Researcher: The target is a SpoIIAA-like protein from Hymenobacter: MIITDFDCLRIQYSAELSLIRYQWQKAGSLTGFRAALNHVLALVQQHQVQYCLLDLHDLPDIGIEEQVWLGTQWLPRIVRHQARQVALVVPVSRQYNQMVVESLLKLGRAFIRFEVQYFSDPLAALDWLTCSEEEMTRLQLEWQAAGGI

The starting minibinder has 86 residues: SSPEAEELREAAADFLELIRERSESYDREDAREWAIHFARALGAEARALDVDPELRGWLRSALRELVREQGEEVYEPVEEAIERLR

In silico complex, binder last:
Amino acid sequence: MIITDFDCLRIQYSAELSLIRYQWQKAGSLTGFRAALNHVLALVQQHQVQYCLLDLHDLPDIGIEEQVWLGTQWLPRIVRHQARQVALVVPVSRQYNQMVVESLLKLGRAFIRFEVQYFSDPLAALDWLTCSEEEMTRLQLEWQAAGGI
Amino acid sequence: SSPEAEELREAAADFLELIRERSESYDREDAREWAIHFARALGAEARALDVDPELRGWLRSALRELVREQGEEVYEPVEEAIERLR
Repeated sequence: MIITDFDCLRIQYSAELSLIRYQWQKAGSLTGFRAALNHVLALVQQHQVQYCLLDLHDLPDIGIEEQVWLGTQWLPRIVRHQARQVALVVPVSRQYNQMVVESLLKLGRAFIRFEVQYFSDPLAALDWLTCSEEEMTRLQLEWQAAGGI
Repeated sequence: SSPEAEELREAAADFLELIRERSESYDREDAREWAIHFARALGAEARALDVDPELRGWLRSALRELVREQGEEVYEPVEEAIERLR
């Protein structure tokens, strides 16, 4: 189902697949970034989500203050969650945010137990997480019907 | 006190809880960089916020617990952060 609790996030959740997909919606602004990421954390913990897709396509460059907040306040909380696989969709045009994410993963590597993989294509990421063309297609159709790409 | 100071207290408590919860299941060498980064960021933020003496004392205790959990390899940079909280 599509969750519309936050203006700055598009969220897809599947209880059957234990899967969450989220993408930043707010072009050119990080206003509400910390609140949005805390909401993601709450959803992942509430539903005990095992498969996560983070789509970074429209995310502005993450400033230094937000990077410090991520490493000190968000990352310790998220690594306590026992996910299985996390897919990161990073557009080729957003190398800065890829470096930020890589630095965070390196920082928390002692506590990370989930498998992480990078993709340039959200469909490839979704295929990796579902291992099912039928489920991938169903999820993508739902996503597109909500205005996603 | 202020919302920013309360957020800082919560961050320290959460990090220590993570370290203690996983004490048998993580590689301390791999965690060293994060422990040092955390201690330095905590000290700098507490000074910038000019947190009250009670919170400073609590944060110093939290950082000493971090040394207890992580061992001698983090002692020096963590003690520098503790001194900044005096």

What is the site like?

Modeller: It spans target helices and a loop, with hydrophobic L75, P76, V79, L107 and F111, polar N38, T72 and Q73, and several arginines. All structures and binding effects here are computed predictions, not experimental findings. The starting binder, our first baseline, has no reliable pose on the target.

Researcher: Summarise what W to V at position 34 does to binding.

Modeller: Reduced binding is predicted. Valine removes a large ring from the binder's second helix, but neither version docks convincingly, so contacts cannot explain the drop.

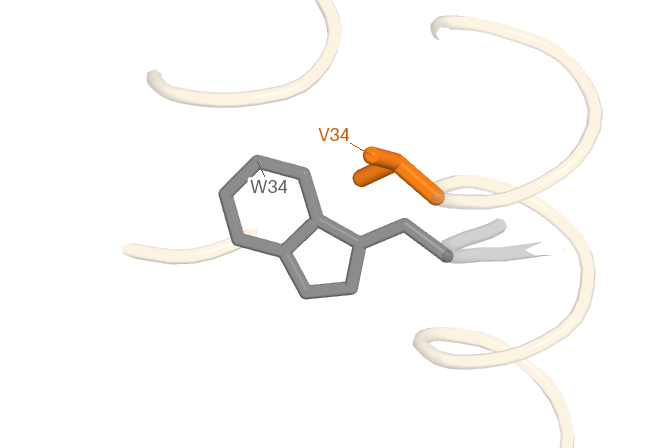
W to V at position 34, with no target residue near enough to draw; close-ups show old side chains gray, new ones orange and target residues blue. The close-ups each come from a single predicted structure, whose polar contacts are dashed; a bond that most other predictions lack is treated as absent in the text.

Researcher: Do E to W at position 17 and L to I at position 18 improve affinity?

Modeller: No, predicted affinity drops. These first-helix changes leave the pose unresolved, and neither can be singled out.

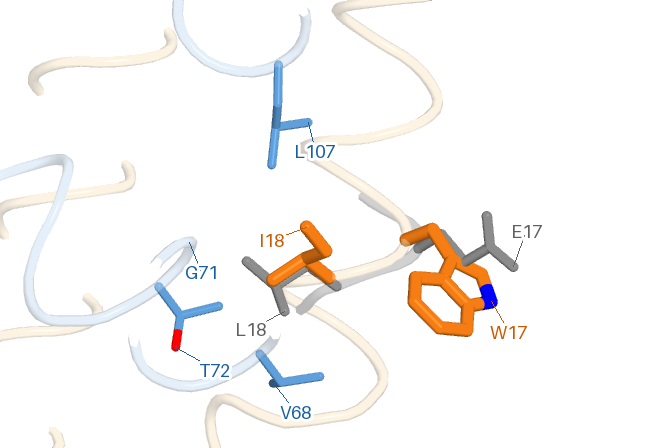
E to W at position 17 and L to I at position 18, with target V68, G71, T72 and L107.

Researcher: Is E to S at position 7 with W to Y at position 34 worse than the baseline?

Modeller: No, it's predicted to be far better, and becomes the baseline. A clear pose appears: binder Y34 lies against target G71, L75, P76, L107, G108 and F111, and hydrogen-bonds to the G71 backbone. Binder S7 only grazes target Q73. Tyrosine, offering a ring and a hydroxyl, seems the likelier cause, though the changes come together.

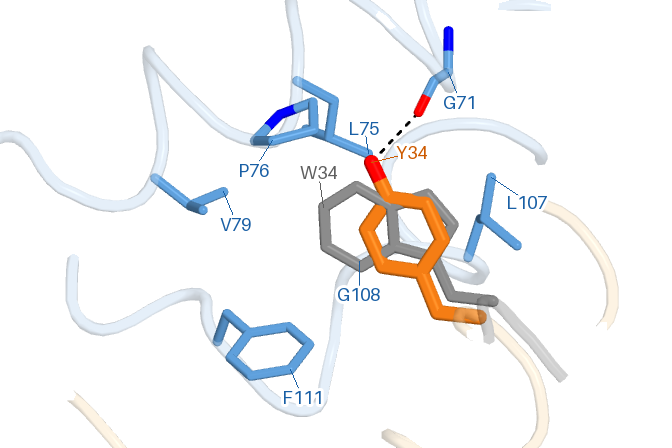
W to Y at position 34, with target G71, L75, P76, V79, L107, G108 and F111.

Researcher: What follows from S to E at position 7 and A to G at position 41?

Modeller: Enhanced predicted binding, so both stay. The restored glutamate trades a glancing contact with target Q73 for a hydrogen bond to target N38. Second-helix G41, like alanine, just brushes target V68 and T72. Binder L42 also meets target T72, and binder E45 forms a salt bridge with target R34, suggesting a small shift in seating.

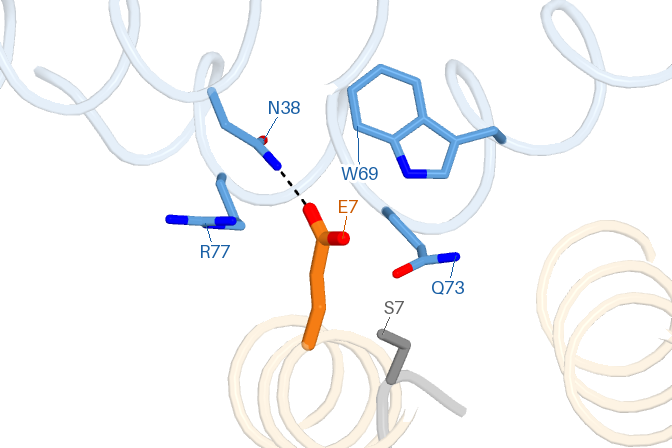
S to E at position 7, with target N38, W69, Q73 and R77.

Researcher: Does affinity improve with E to L at position 7 and G to R at position 41?

Modeller: No, modelled affinity drops sharply, and the pose becomes uncertain. Leucine cannot make the hydrogen bond to target N38, and arginine may crowd target V68 and T72.

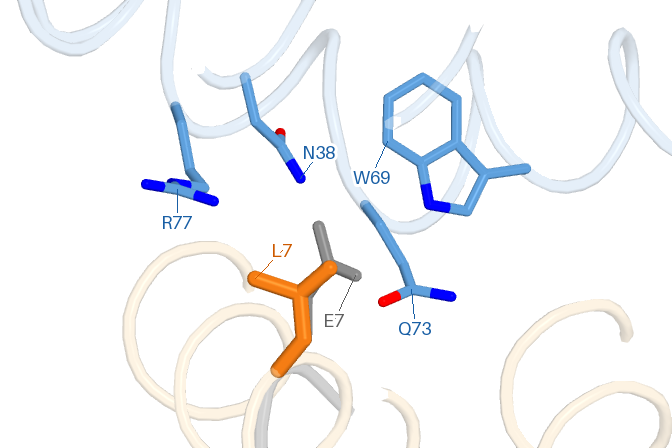
E to L at position 7, with target N38, W69, Q73 and R77.

Researcher: Is binding worse with E to Y at position 21 and D to Y at position 30?

Modeller: Yes, far worse in the prediction, with no dependable pose. Binder E21 and D30, on the first and second helices, form salt bridges with target R80 and R109 respectively. Bulky, neutral tyrosines probably cannot replace that attraction.

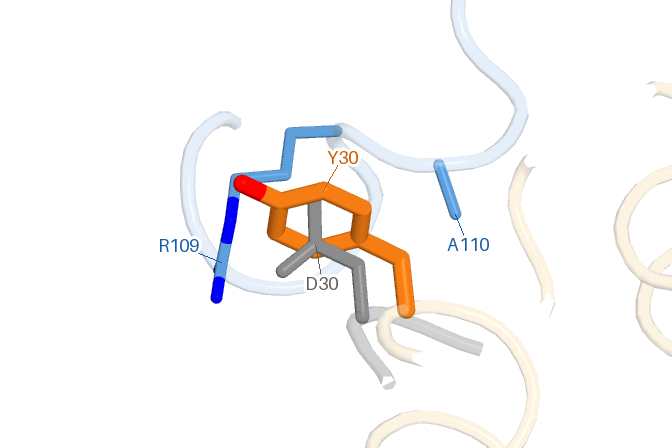
D to Y at position 30, with target R109 and A110.

Researcher: Sum up R to E at position 22 with F to Q at position 38.

Modeller: Greatly reduced predicted binding. First-helix R22 hydrogen-bonds to the backbone of target V79 and F111, despite nearby target R113; glutamate, lacking arginine's donors, keeps no lasting contact. Second-helix Q38 still touches target T72 and adds a hydrogen bond to its backbone. Binder E7 gains target W69, but salt bridges from binder E17 and E45 disappear. The losses apparently outweigh the gains.

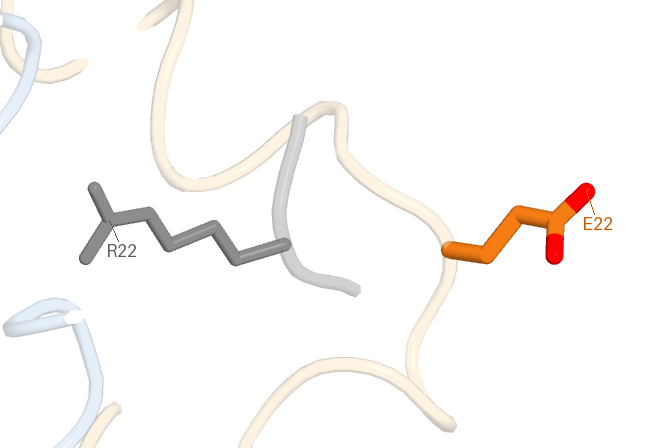
R to E at position 22, with no target residue near enough to draw.

Researcher: Do L to D at position 8 and L to F at position 18 raise affinity?

Modeller: No, computed affinity falls steeply, and docking becomes unreliable. Binder L8 rests on target Q73, while binder L18 fits among target P76, V79, R80 and F111. A partly buried charge or an oversized ring could be responsible.

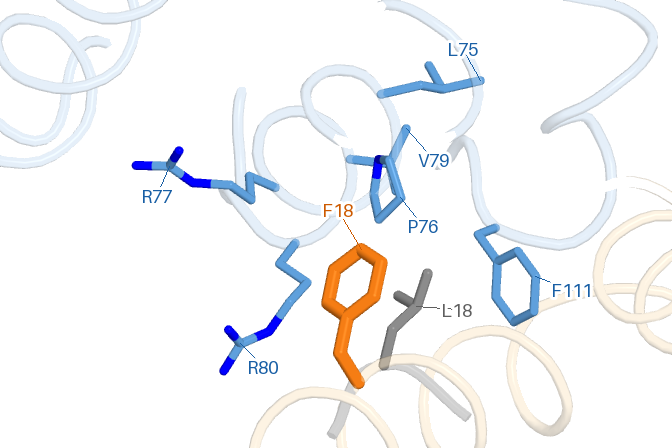
L to F at position 18, with target L75, P76, R77, V79, R80 and F111.

Researcher: Is E to D at position 21 with Y to F at position 34 worse?

Modeller: Yes, it's predicted to be much worse, without a settled pose. The shorter aspartate may not reach target R80, and phenylalanine lacks the hydroxyl that bonds to target G71. Either could matter.

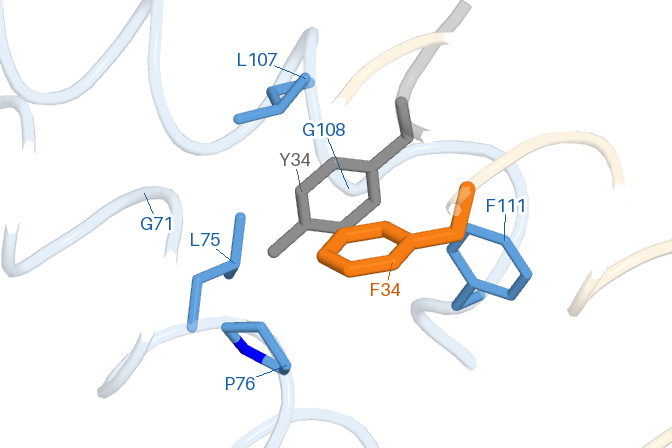
Y to F at position 34, with target G71, L75, P76, L107, G108 and F111.

Researcher: What is the effect of D to S at position 27 and A to D at position 31?

Modeller: Much weaker modelled binding, with no clear placement. Binder D27, in a loop, only skims target A110, whereas second-helix A31 sits against target F111. Putting a charge beside that ring is the likelier problem.

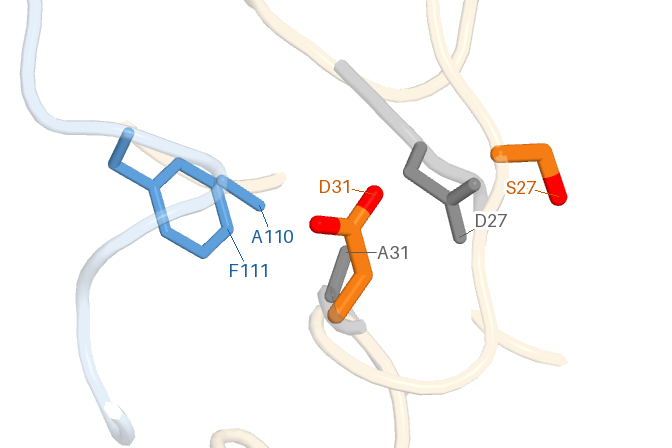
D to S at position 27 and A to D at position 31, with target A110 and F111.

Researcher: Tell me whether L to I at position 18 alone improves affinity.

Modeller: No, predicted affinity drops greatly, and the pose is no longer trustworthy. Isoleucine is similarly hydrophobic but branches nearer the backbone, which may spoil the fit against target P76, V79, R80 and F111 in this baseline.

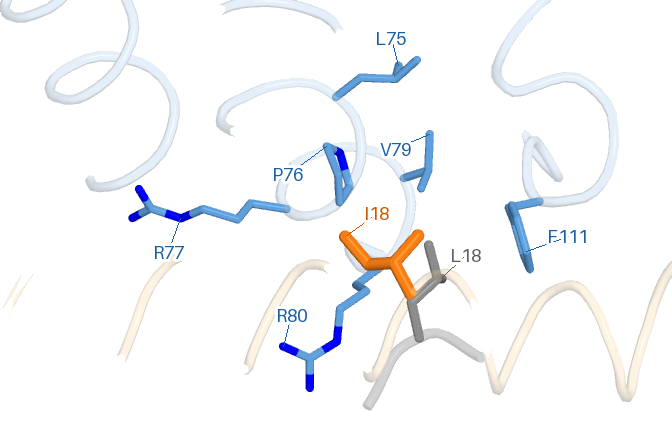
L to I at position 18, with target L75, P76, R77, V79, R80 and F111.

Researcher: Does L to Y at position 18 with Y to F at position 34 bind worse?

Modeller: Yes, far worse as modelled, with docking unresolved. Tyrosine may be too large for leucine's place, and phenylalanine again cannot bond to target G71. Their effects aren't separable.

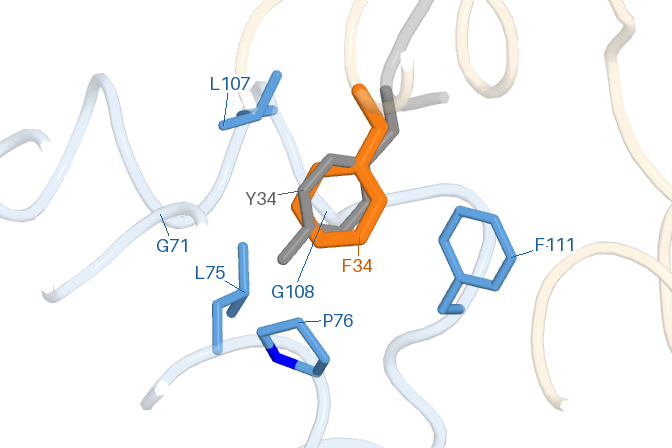
Y to F at position 34, with target G71, L75, P76, L107, G108 and F111.

Researcher: Summarise A to S at position 11 with D to S at position 14.

Modeller: Enhanced binding is predicted, and both first-helix changes carry forward. Binder S11 keeps alanine's contact with target Q73 and adds hydrogen bonds to its backbone and side chain. Binder S14 gives up salt bridges to target R77 and R80, nestling against P76 and R77. Binder E17 also loses its bridge, while binder E7 gains target W69 and R77. Small polar residues may let the helix sit more snugly.

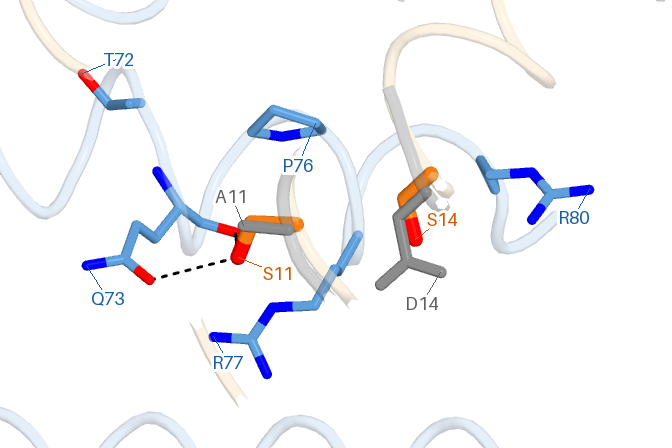
A to S at position 11 and D to S at position 14, with target T72, Q73, P76, R77 and R80.

Researcher: Does S to R at position 23 improve affinity?

Modeller: Yes, predicted affinity improves, making this the baseline. Neither residue at this loop position steadily touches the target, so the effect seems indirect. Binder E17 regains its bridge to target R80, but some contacts with target Q73 and R113 go, leaving the cause unclear.

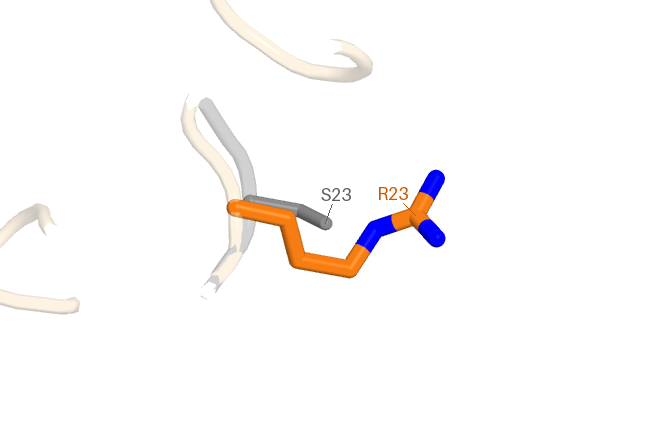
S to R at position 23, with no target residue near enough to draw.

Researcher: Is D to E at position 30 with L to H at position 42 worse?

Modeller: Yes, predicted binding is far worse. Binder E30 retains the bridge to target R109, and second-helix H42 meets target T72 more fully than leucine. However, binder L8 and S11 lose hydrogen bonds to target Q73, and S11 another to target R77, suggesting the first helix is disturbed.

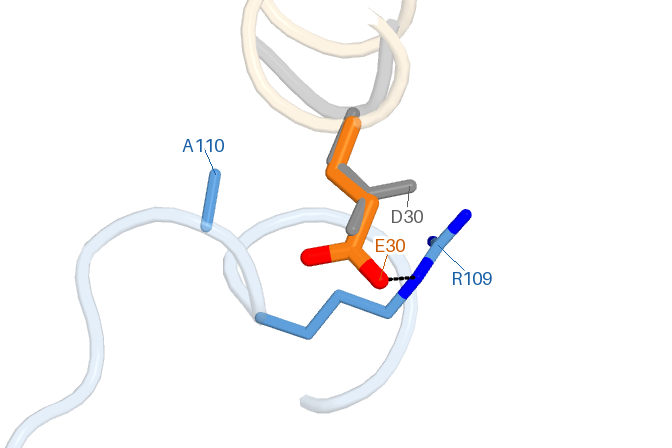
D to E at position 30, with target R109 and A110.

Researcher: What comes of L to I at position 18 with E to D at position 24?

Modeller: Essentially unaltered predicted binding, so the baseline stays. Binder I18 holds target V79 and F111 but loses P76 and R80; loop position 24 makes no lasting contact either way. Perhaps the changes since the earlier isoleucine variant, or binder D24, make it tolerable.

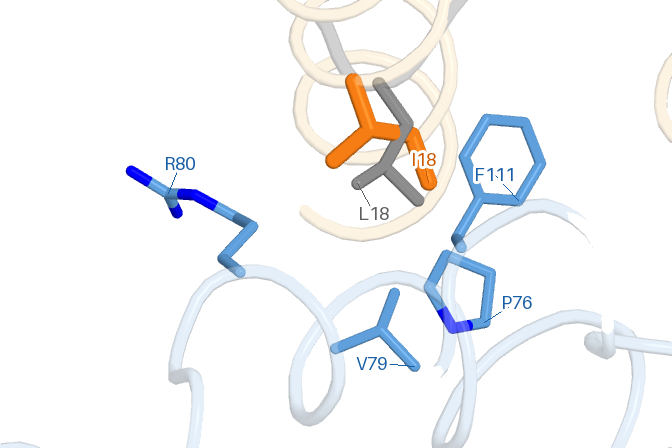
L to I at position 18, with target P76, V79, R80 and F111.

Researcher: Does Y to L at position 34 raise affinity?

Modeller: No, computed affinity plunges, and no convincing pose remains. This isolates tyrosine's importance: leucine presumably replaces neither its broad ring contact nor its hydrogen bond to target G71.

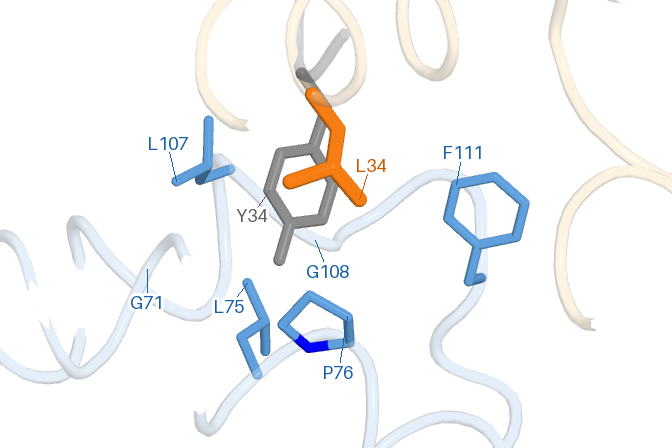
Y to L at position 34, with target G71, L75, P76, L107, G108 and F111.

Researcher: Is E to P at position 73 worse than the baseline?

Modeller: No, they're predicted to be comparable, and the change isn't kept. This fourth-helix position has no persistent target contact before or after. Binder R22 adds a hydrogen bond to the target R80 backbone, without evident benefit.

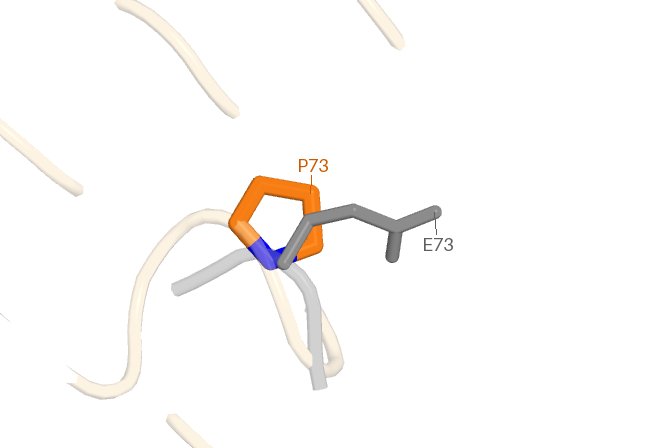
E to P at position 73, with no target residue near enough to draw.

Researcher: Summarise E to K at position 33 with L to F at position 42.

Modeller: Greatly reduced binding is expected. Second-helix E33 pairs with target R109; lysine loses that bridge, may be repelled, and merely grazes target L107. Binder F42, like leucine, hardly reaches target T72. First-helix contacts with target Q73 and R77 also reshuffle, so charge reversal is only a plausible cause.

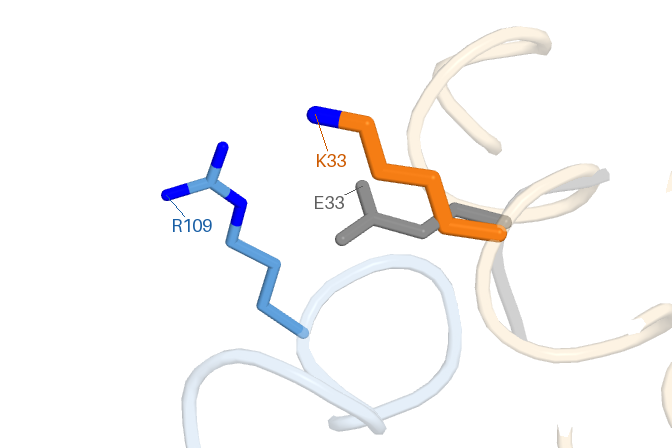
E to K at position 33, with target R109.

Researcher: Which design is best overall?

Modeller: The one carrying S11, S14, R23, Y34 and G41, with E7 restored. It is predicted to bind far better than the start, with a well-defined interface: SSPEAEELRESAASFLELIRERRESYDREDAREYAIHFARGLGAEARALDVDPELRGWLRSALRELVREQGEEVYEPVEEAIERLR

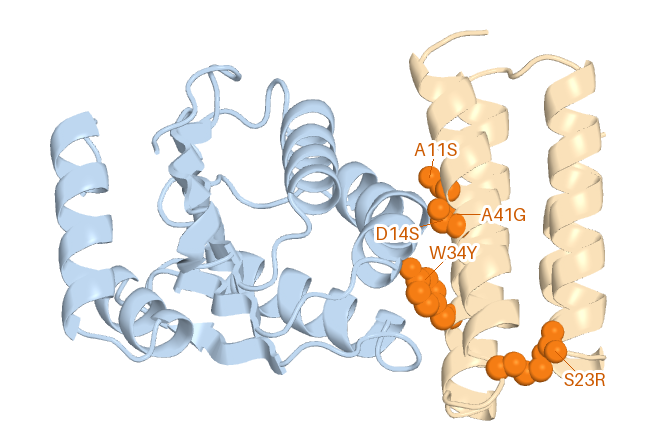
The final complex, target pale blue and binder pale orange, with side chains that differ from the start as orange spheres.

Researcher: What does this target want from a binder?

Modeller: The predictions favor tyrosine at binder position 34, covering the hydrophobic patch and bonding to the target G71 backbone, with leucine at 18; isoleucine there is tolerated in only one setting.

Less certainly, because the changes are paired, they favor serines at 11 and 14 along target Q73 to R77, alanine at 31 against target F111, and arginine at 22 for backbone hydrogen bonds. Binder E7, E21, D30 and E33 supply acids facing the target's arginines, while binder F38, G41 and L42 lie near target T72.

They disfavor removing or reversing those acids, adding charge at binder positions 8 or 31, enlarging 18, 41 or 42, and replacing Y34.